Biochemist: The target is a type II toxin-antitoxin system PemK/MazF family toxin from the Terrabacteria group.

Target sequence: MLKGAVNEVWYANYPYEEDKTRTSERPSVIVFEVDDEEVIAIKLTRHEVRAYDKFDVELIEWQSAGLPSKSTARVSKFEYLKRSQLLNKKGNLHPTDEERIAESLMRYMESRD

Starting antibody Fv, numbered sequentially along each chain: VH: QVQLQESGPGLVKPSETLSLTCTVSGFSVSQLFWHWVRQAPGKGLEWLGVIYPSGRAKYNTPFTSRLTISVDTSKNQFSLKLSSVTAADTAVYYCARQIIFVIDHWGQGTLVTVSS VL: EIVLTQSPDFQSVTPKEKVTITCRASQSVENNLHWYQQKPDQSPKLLIKHVNQLNSGIPSRFSGSGSGTDFTLTINSLEAEDAATYYCQQDEKVPLTFGQGTKLEIK

A model of the two together, with the target as the first chain:
């Protein structure tokens, strides 16, 4: 079984651009499985939704997703991750938040231009 | 693994309508964005348009009056119709899948020749 | 419409040499610039997405850099199989546009 199915919440390892020997671990939700090596994830943050970004989604059921605190999905800040960058699975999105994130992601993709 | 395959007539007469179908396997056509791109022989790549899961489409400016892209979710296909073709429409036509803001998979392409 | 201009149009190269292809956009595309490889009689293949992210299965001799309007594709040690036409492509703004292409041939 490959790590990182859609709607799973993982801590993932993100190397710093300025010094790739340094890394940060960030909670992320998997939104798409590209192939057997790669996924697309949206970073989760403790910060509240941003007024200027209509695609931020505050999780309603962050506890059932295995997160330690109130969390916001920054849909416009998606990342391509190698499955080897996925460290620890924390849980799965609640179906309510799955729908809200999927809807926001679709709106974001259609908003280009 | 997603696979895309173009199909349709390889020869179309001038003034007629060019009609192609892309059959998608390994992924649902209803969930992502689907493109048509063409390449005239010996030339570069030209984007034609995209269709969204909602059924809404966007077309490259020169084609807005002649091009229709549509989706058939029951057959897991999307299609292109280009009306009033001329020899300038002779090209290899590719269908392609867009994941988030990048086209990541292409069909093998099908040559369509516009000739009397 | 955003015009992408590649340089050079054509280059004849020796295996194991470093190859650099540039792409200049007529206005900023931020980081929404991608690179495709097209071998003779084949469909395009995604090499690099979002300027510098190597696509799955692509050899590490390929790399990308740049931002805004100026972008570079680098092949660090050319292999014979890298003979192909290379295109940059932007999706910052509809209509999506491609560079005119850079054809690499092996000496």

Structural biologist: Every structure and every effect on binding we discuss is computed rather than measured.

Biochemist: Take K to G at light position 49, a framework lysine that pairs with target E38 and rests against Y80. Is that expected to enhance or reduce affinity?

Structural biologist: It is expected to reduce it. The variant cannot be placed reliably on the target, probably because glycine supplies neither the charge nor the packing surface.

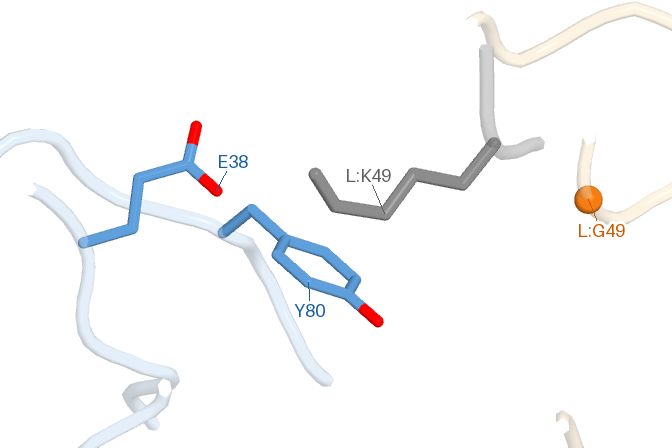
K to G at light 49 beside target E38 and Y80, with the old side chain gray, the new orange and target residues blue. Here and below, any dashes link polar atoms that lie close in one sampled model; the text counts only contacts that most of the models share.

Biochemist: Consider Q to M at heavy position 31, F to Q at 33 and F to M at 101. Q31 grazes target M106, F33 meets target M106 and M109, and F101 lies against target F78, Y108, M109 and R112. Is this variant worse than the incumbent, our best so far?

Structural biologist: No, it is predicted to be equivalent, so the start stays. Heavy M31 grazes target F32, heavy Q33 keeps target M109, and heavy M101 keeps all its partners except M109. Methionine's long hydrophobic chain may stand in for the ring.

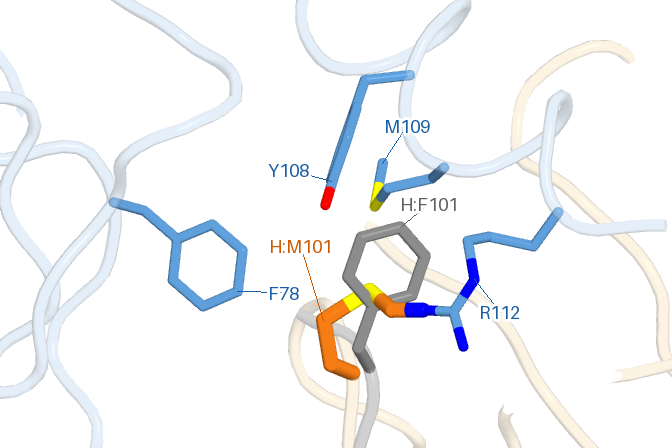
F to M at heavy 101, with target F78, Y108, M109 and R112.

Biochemist: Does D to S at light position 91, removing a salt bridge to target R112, make a weaker binder?

Structural biologist: No, a stronger one by prediction, and it becomes the incumbent. The serine makes no lasting contact. Heavy I100 gains target F32, but other interactions disappear, so the contacts don't explain the improvement.

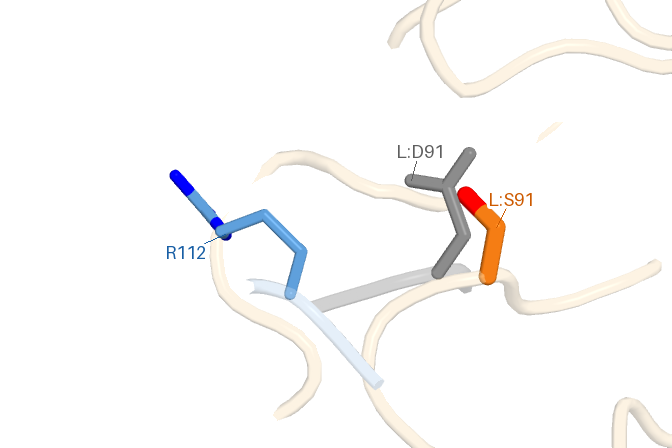
D to S at light 91, with target R112.

Biochemist: Now I to F at heavy position 100, V to M at heavy 102 and H to I at light 50. I100 sits among target F32, I40, F78 and M109; target Y80 touches H50 and, faintly, V102. Would this variant improve our hit?

Structural biologist: No, it is a predicted setback. Heavy F100 trades target F32 for L105, and both other new residues contact target Y80. The hydrophobic patch may fit isoleucine better than a ring, though no substitution is isolated.

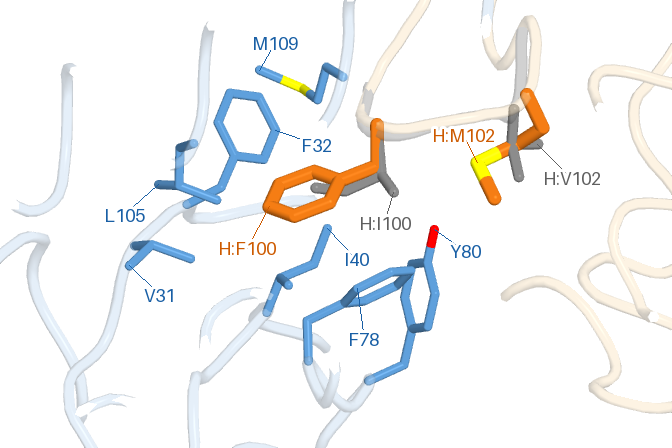
I to F at heavy 100 and V to M at 102, with target F32, I40, F78, Y80, L105 and M109.

Biochemist: Is F to P at heavy position 101, replacing the ring against target F78, Y108, M109 and R112, likely to harm binding?

Structural biologist: Yes, the predicted harm is large, and no dependable binding arrangement emerges. Proline presumably sacrifices hydrophobic packing while constraining the CDR-H3 backbone.

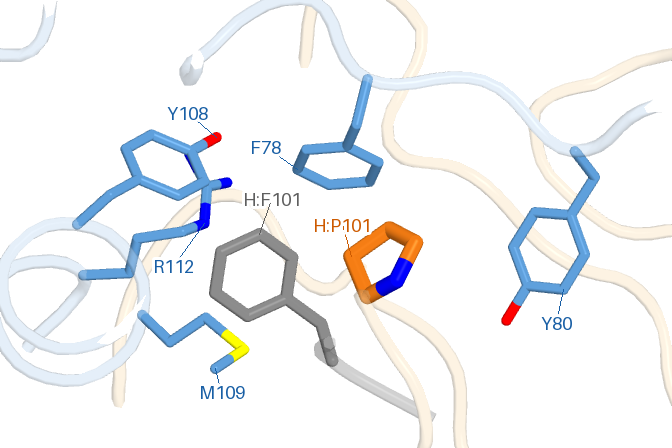
F to P at heavy 101, with target F78, Y80, Y108, M109 and R112.

Biochemist: Light E92 forms a salt bridge with target R112. Should E to D at that position raise or lower affinity?

Structural biologist: It is expected to do neither, so the incumbent stays. The shorter aspartate keeps the bridge, suggesting that either acid can reach.

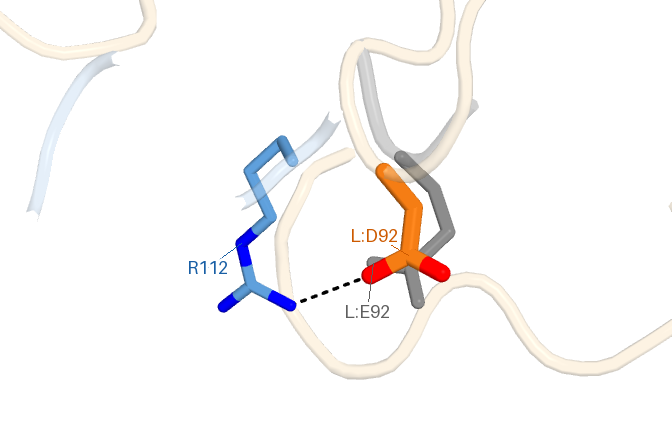
E to D at light 92, with target R112.

Biochemist: Take I to V at heavy position 99, F to I at heavy 101 and N to S at light 32. I99 contacts target F32 and I40, F101 has the same partners as before, and N32 brushes target R112. Is this variant worse than the incumbent?

Structural biologist: Yes, its modelled binding is worse. Heavy V99 keeps only target F32, heavy I101 only target R112, and light S32 has no stable partner. Lost packing against the target's aromatic residues may contribute.

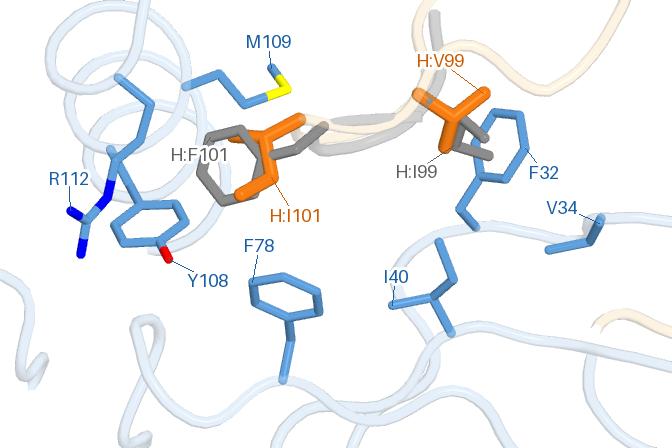
F to I at heavy 101 and I to V at 99, with target F32, I40, F78, Y108, M109 and R112.

Biochemist: What about Y to F at heavy position 52, S to M at 54 and I to G at 99? Y52 touches target E110 and hydrogen-bonds to D113, S54 skims target E110, and I99 meets target F32 and I40. Do they weaken the binder?

Structural biologist: Yes, it is predicted to be far weaker, with no trustworthy placement. Losing the tyrosine hydroxyl or the isoleucine side chain could matter, but the effects cannot be separated.

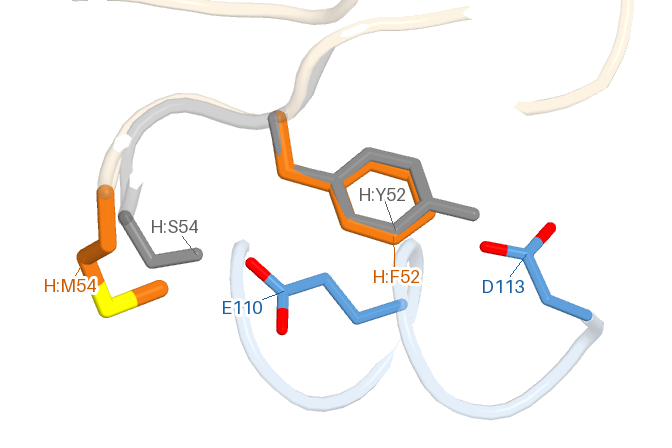
Y to F at heavy 52 and S to M at 54, laid onto the earlier design's pose beside target E110 and D113.

Biochemist: Consider Y to K at heavy position 52, F to N at heavy 101 and S to K at light 56. The heavy residues sit as before; S56 hydrogen-bonds to target D35 and touches E37. Would switching improve our hit?

Structural biologist: No, the prediction is a setback. Heavy K52 forms a salt bridge with target D113 and light K56 with target D36, but heavy N101 scarcely reaches target F78 and Y108. The charge pairs apparently cannot replace hydrophobic packing.

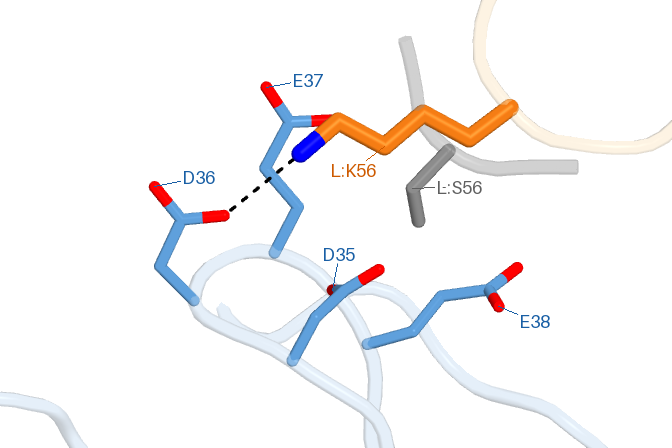
S to K at light 56, with target D35, D36, E37 and E38.

Biochemist: Now Q to E at heavy position 98, I to V at heavy 99 and V to F at light 94. Q98 has no regular partner, I99 meets target F32 and I40, and V94 touches target D113. Is harm to binding likely?

Structural biologist: No, a benefit is predicted, and this becomes the incumbent. Heavy E98 forms a salt bridge with target R112, while light F94 lies against that arginine and hydrogen-bonds to it, backbone to backbone. Heavy V99 keeps target F32 and adds a backbone hydrogen bond to Y80. Surrounding the arginine with an acid and a ring plausibly helps, though credit belongs to the set.

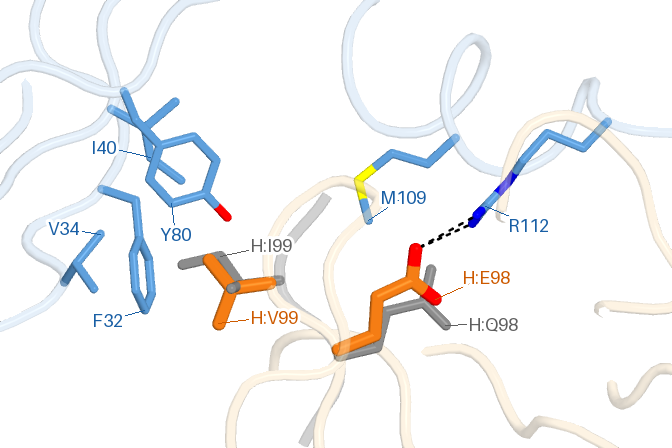
I to V at heavy 99 and Q to E at 98, with target F32, I40, Y80 and R112.

Biochemist: Take V to I at heavy position 99, F to W at heavy 101 and Q to L at light 53. V99 sits as just described, F101 covers target F78, Y108, M109 and R112, and Q53 grazes target Y80. Enhancing or reducing?

Structural biologist: Expected to enhance affinity, so all three carry forward. Heavy I99 regains target I40, heavy W101 rests on target R112 and hydrogen-bonds to the M109 backbone, and light L53 makes no persistent contact. The indole offers a donor that phenylalanine lacks, which may contribute.

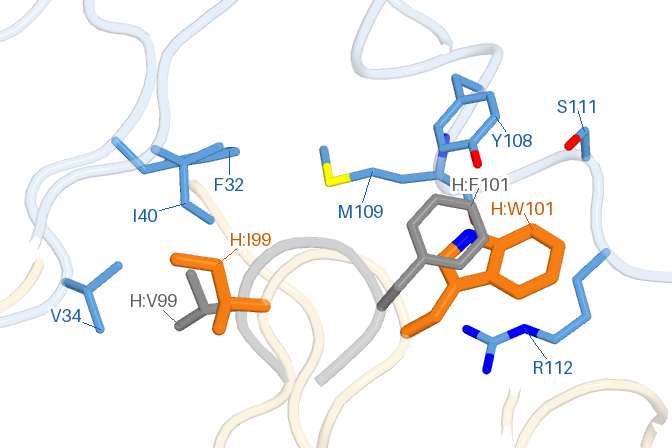
F to W at heavy 101 and V to I at 99, with target F32, I40, Y108, M109 and R112.

Biochemist: Consider P to Y at heavy position 53, R to H at heavy 97 and S to K at light 56. P53 touches target M106, R97 now hydrogen-bonds to the target V34 backbone, and S56 hydrogen-bonds to target E37 and touches E38. Is this variant worse?

Structural biologist: Yes, its computed binding is worse. Heavy Y53 keeps target M106 and light K56 pairs with target D36, but heavy H97 loses contact. Histidine may be too short, and heavy W101 also loses its hydrogen bond.

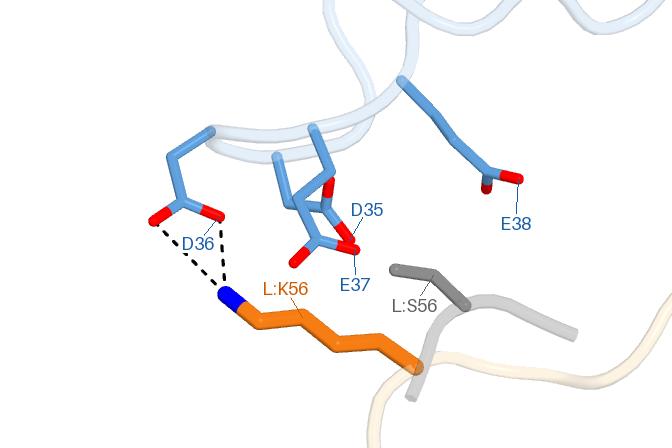
S to K at light 56, with target D35, D36, E37 and E38.

Biochemist: What about F to M at heavy position 27, I to P at heavy 99 and L to M at light 96? F27 skims target E33, I99 contacts target F32 and I40, and L96 brushes target R112. Is the binder weaker?

Structural biologist: Yes, weaker in the prediction. Heavy M27 disengages, light M96 still brushes the arginine, and heavy P99 keeps only target F32. Proline may distort the loop, since neighbouring heavy I100 and W101 also lose interactions.

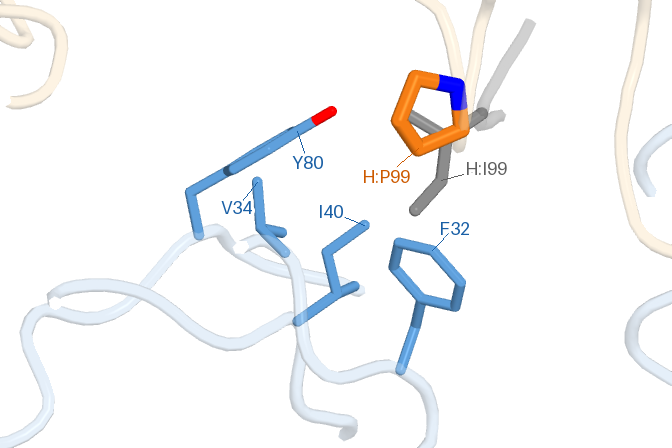
I to P at heavy 99, with target F32, V34, I40 and Y80.

Biochemist: Now F to W at heavy position 33, Y to K at heavy 52 and E to D at light 92. F33 covers target M106, M109 and E110, Y52 meets target E110, and E92 now only grazes target R112. Would this improve our hit?

Structural biologist: No, it is a predicted lateral change, so the incumbent stays. Heavy W33 keeps target M109 and E110, heavy K52 skims target E110, and light D92 still grazes the arginine. These positions seem fairly tolerant.

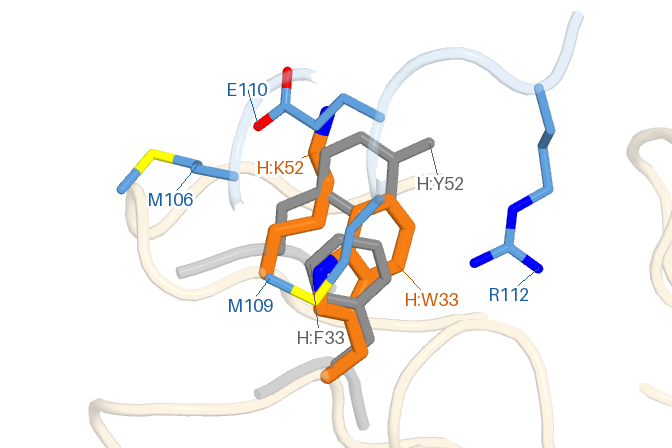
F to W at heavy 33 and Y to K at 52, with target M106, M109, E110 and R112.

Biochemist: Take I to V at heavy position 99, W to G at heavy 101 and E to D at light 92. I99 meets target F32 and I40, W101 holds target M109 and R112, and E92 grazes that arginine. Is this likely harmful?

Structural biologist: Yes, predicted binding falls sharply. Heavy G101 hardly reaches target M109 and R112, heavy V99 exchanges target I40 for a backbone hydrogen bond to Y80, and light D92 changes little. Both other substitutions are tolerated in some variants, so the missing indole is the likeliest cause.

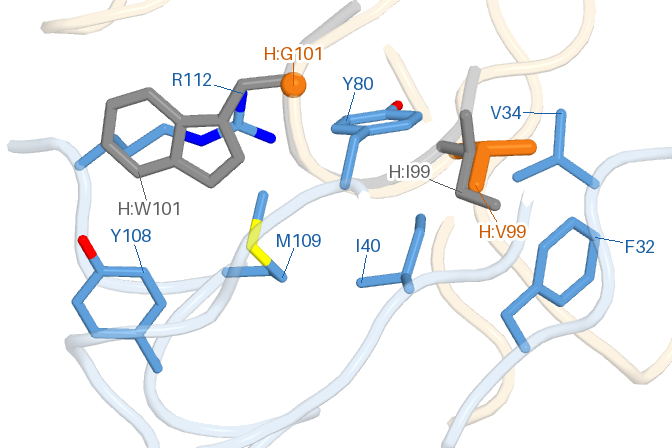
I to V at heavy 99 and W to G at 101, with target F32, I40, Y80, M109 and R112.

Biochemist: Consider R to G at heavy position 97, I to W at heavy 100 and S to Y at light 91. R97 bonds to the target V34 backbone, I100 nestles among target F32, I40, F78, Y108 and M109, and S91 has a backbone hydrogen bond to target R112. Should affinity rise or fall?

Structural biologist: It is expected to fall steeply. Heavy G97 loses contact, although heavy W100 spreads to target V31, Y80 and L105, and light Y91 hydrogen-bonds to target R112. The added bulk may shift the loop, as heavy W101 loses its hydrogen bond, but no single cause is isolated.

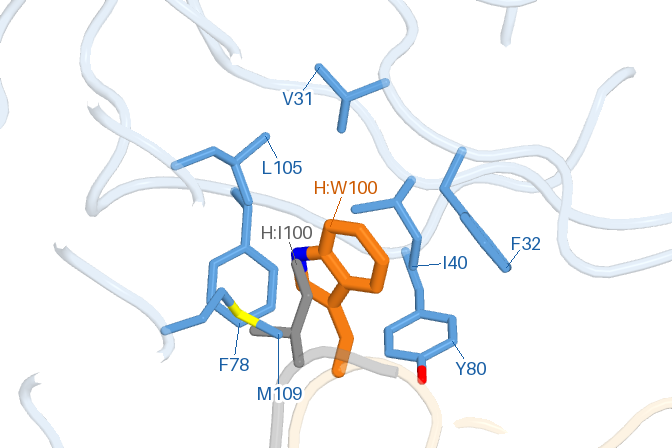
I to W at heavy 100, with target V31, F32, I40, F78, Y80, L105 and M109.

Biochemist: Which variant ranks highest overall?

Structural biologist: The one with Q to E at heavy 98, F to W at heavy 101, Q to L at light 53, D to S at light 91 and V to F at light 94. Its predicted binding is far better than the start's, with a confidently modelled interface.

Its sequence: VH: QVQLQESGPGLVKPSETLSLTCTVSGFSVSQLFWHWVRQAPGKGLEWLGVIYPSGRAKYNTPFTSRLTISVDTSKNQFSLKLSSVTAADTAVYYCAREIIWVIDHWGQGTLVTVSS VL: EIVLTQSPDFQSVTPKEKVTITCRASQSVENNLHWYQQKPDQSPKLLIKHVNLLNSGIPSRFSGSGSGTDFTLTINSLEAEDAATYYCQQSEKFPLTFGQGTKLEIK

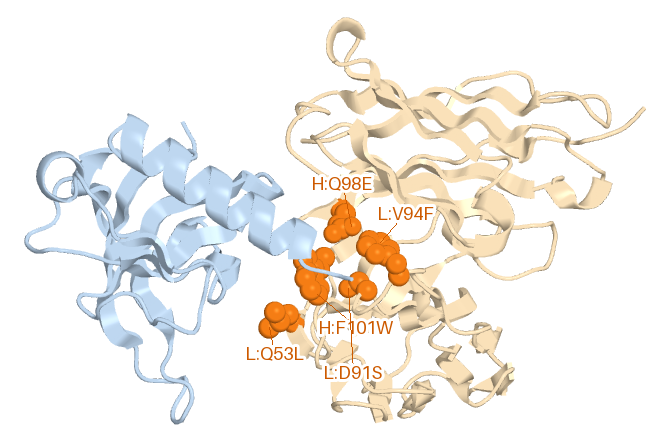
The whole final complex, target pale blue and binder pale orange, with side chains that differ from the start as orange spheres.

Biochemist: So what does this target want from a binder?

Structural biologist: The predictions favor a hydrophobic CDR-H3 tip: branched aliphatic residues at heavy 99 and 100 against the target's F32, I40 and F78 patch, and an aromatic residue, or perhaps methionine, at heavy 101 near target M109 and R112. Around that arginine they favor an acid at heavy 98 together with a ring at light 94, and serine over aspartate at light 91. They also favor keeping light K49 against target E38 and Y80, and probably heavy R97 for the target V34 backbone.

They disfavor glycine at light 49 and proline at heavy 101. Judging only from combined substitutions, they also disfavor glycine or proline at heavy 99, rings at heavy 100, and glycine, asparagine or isoleucine at heavy 101.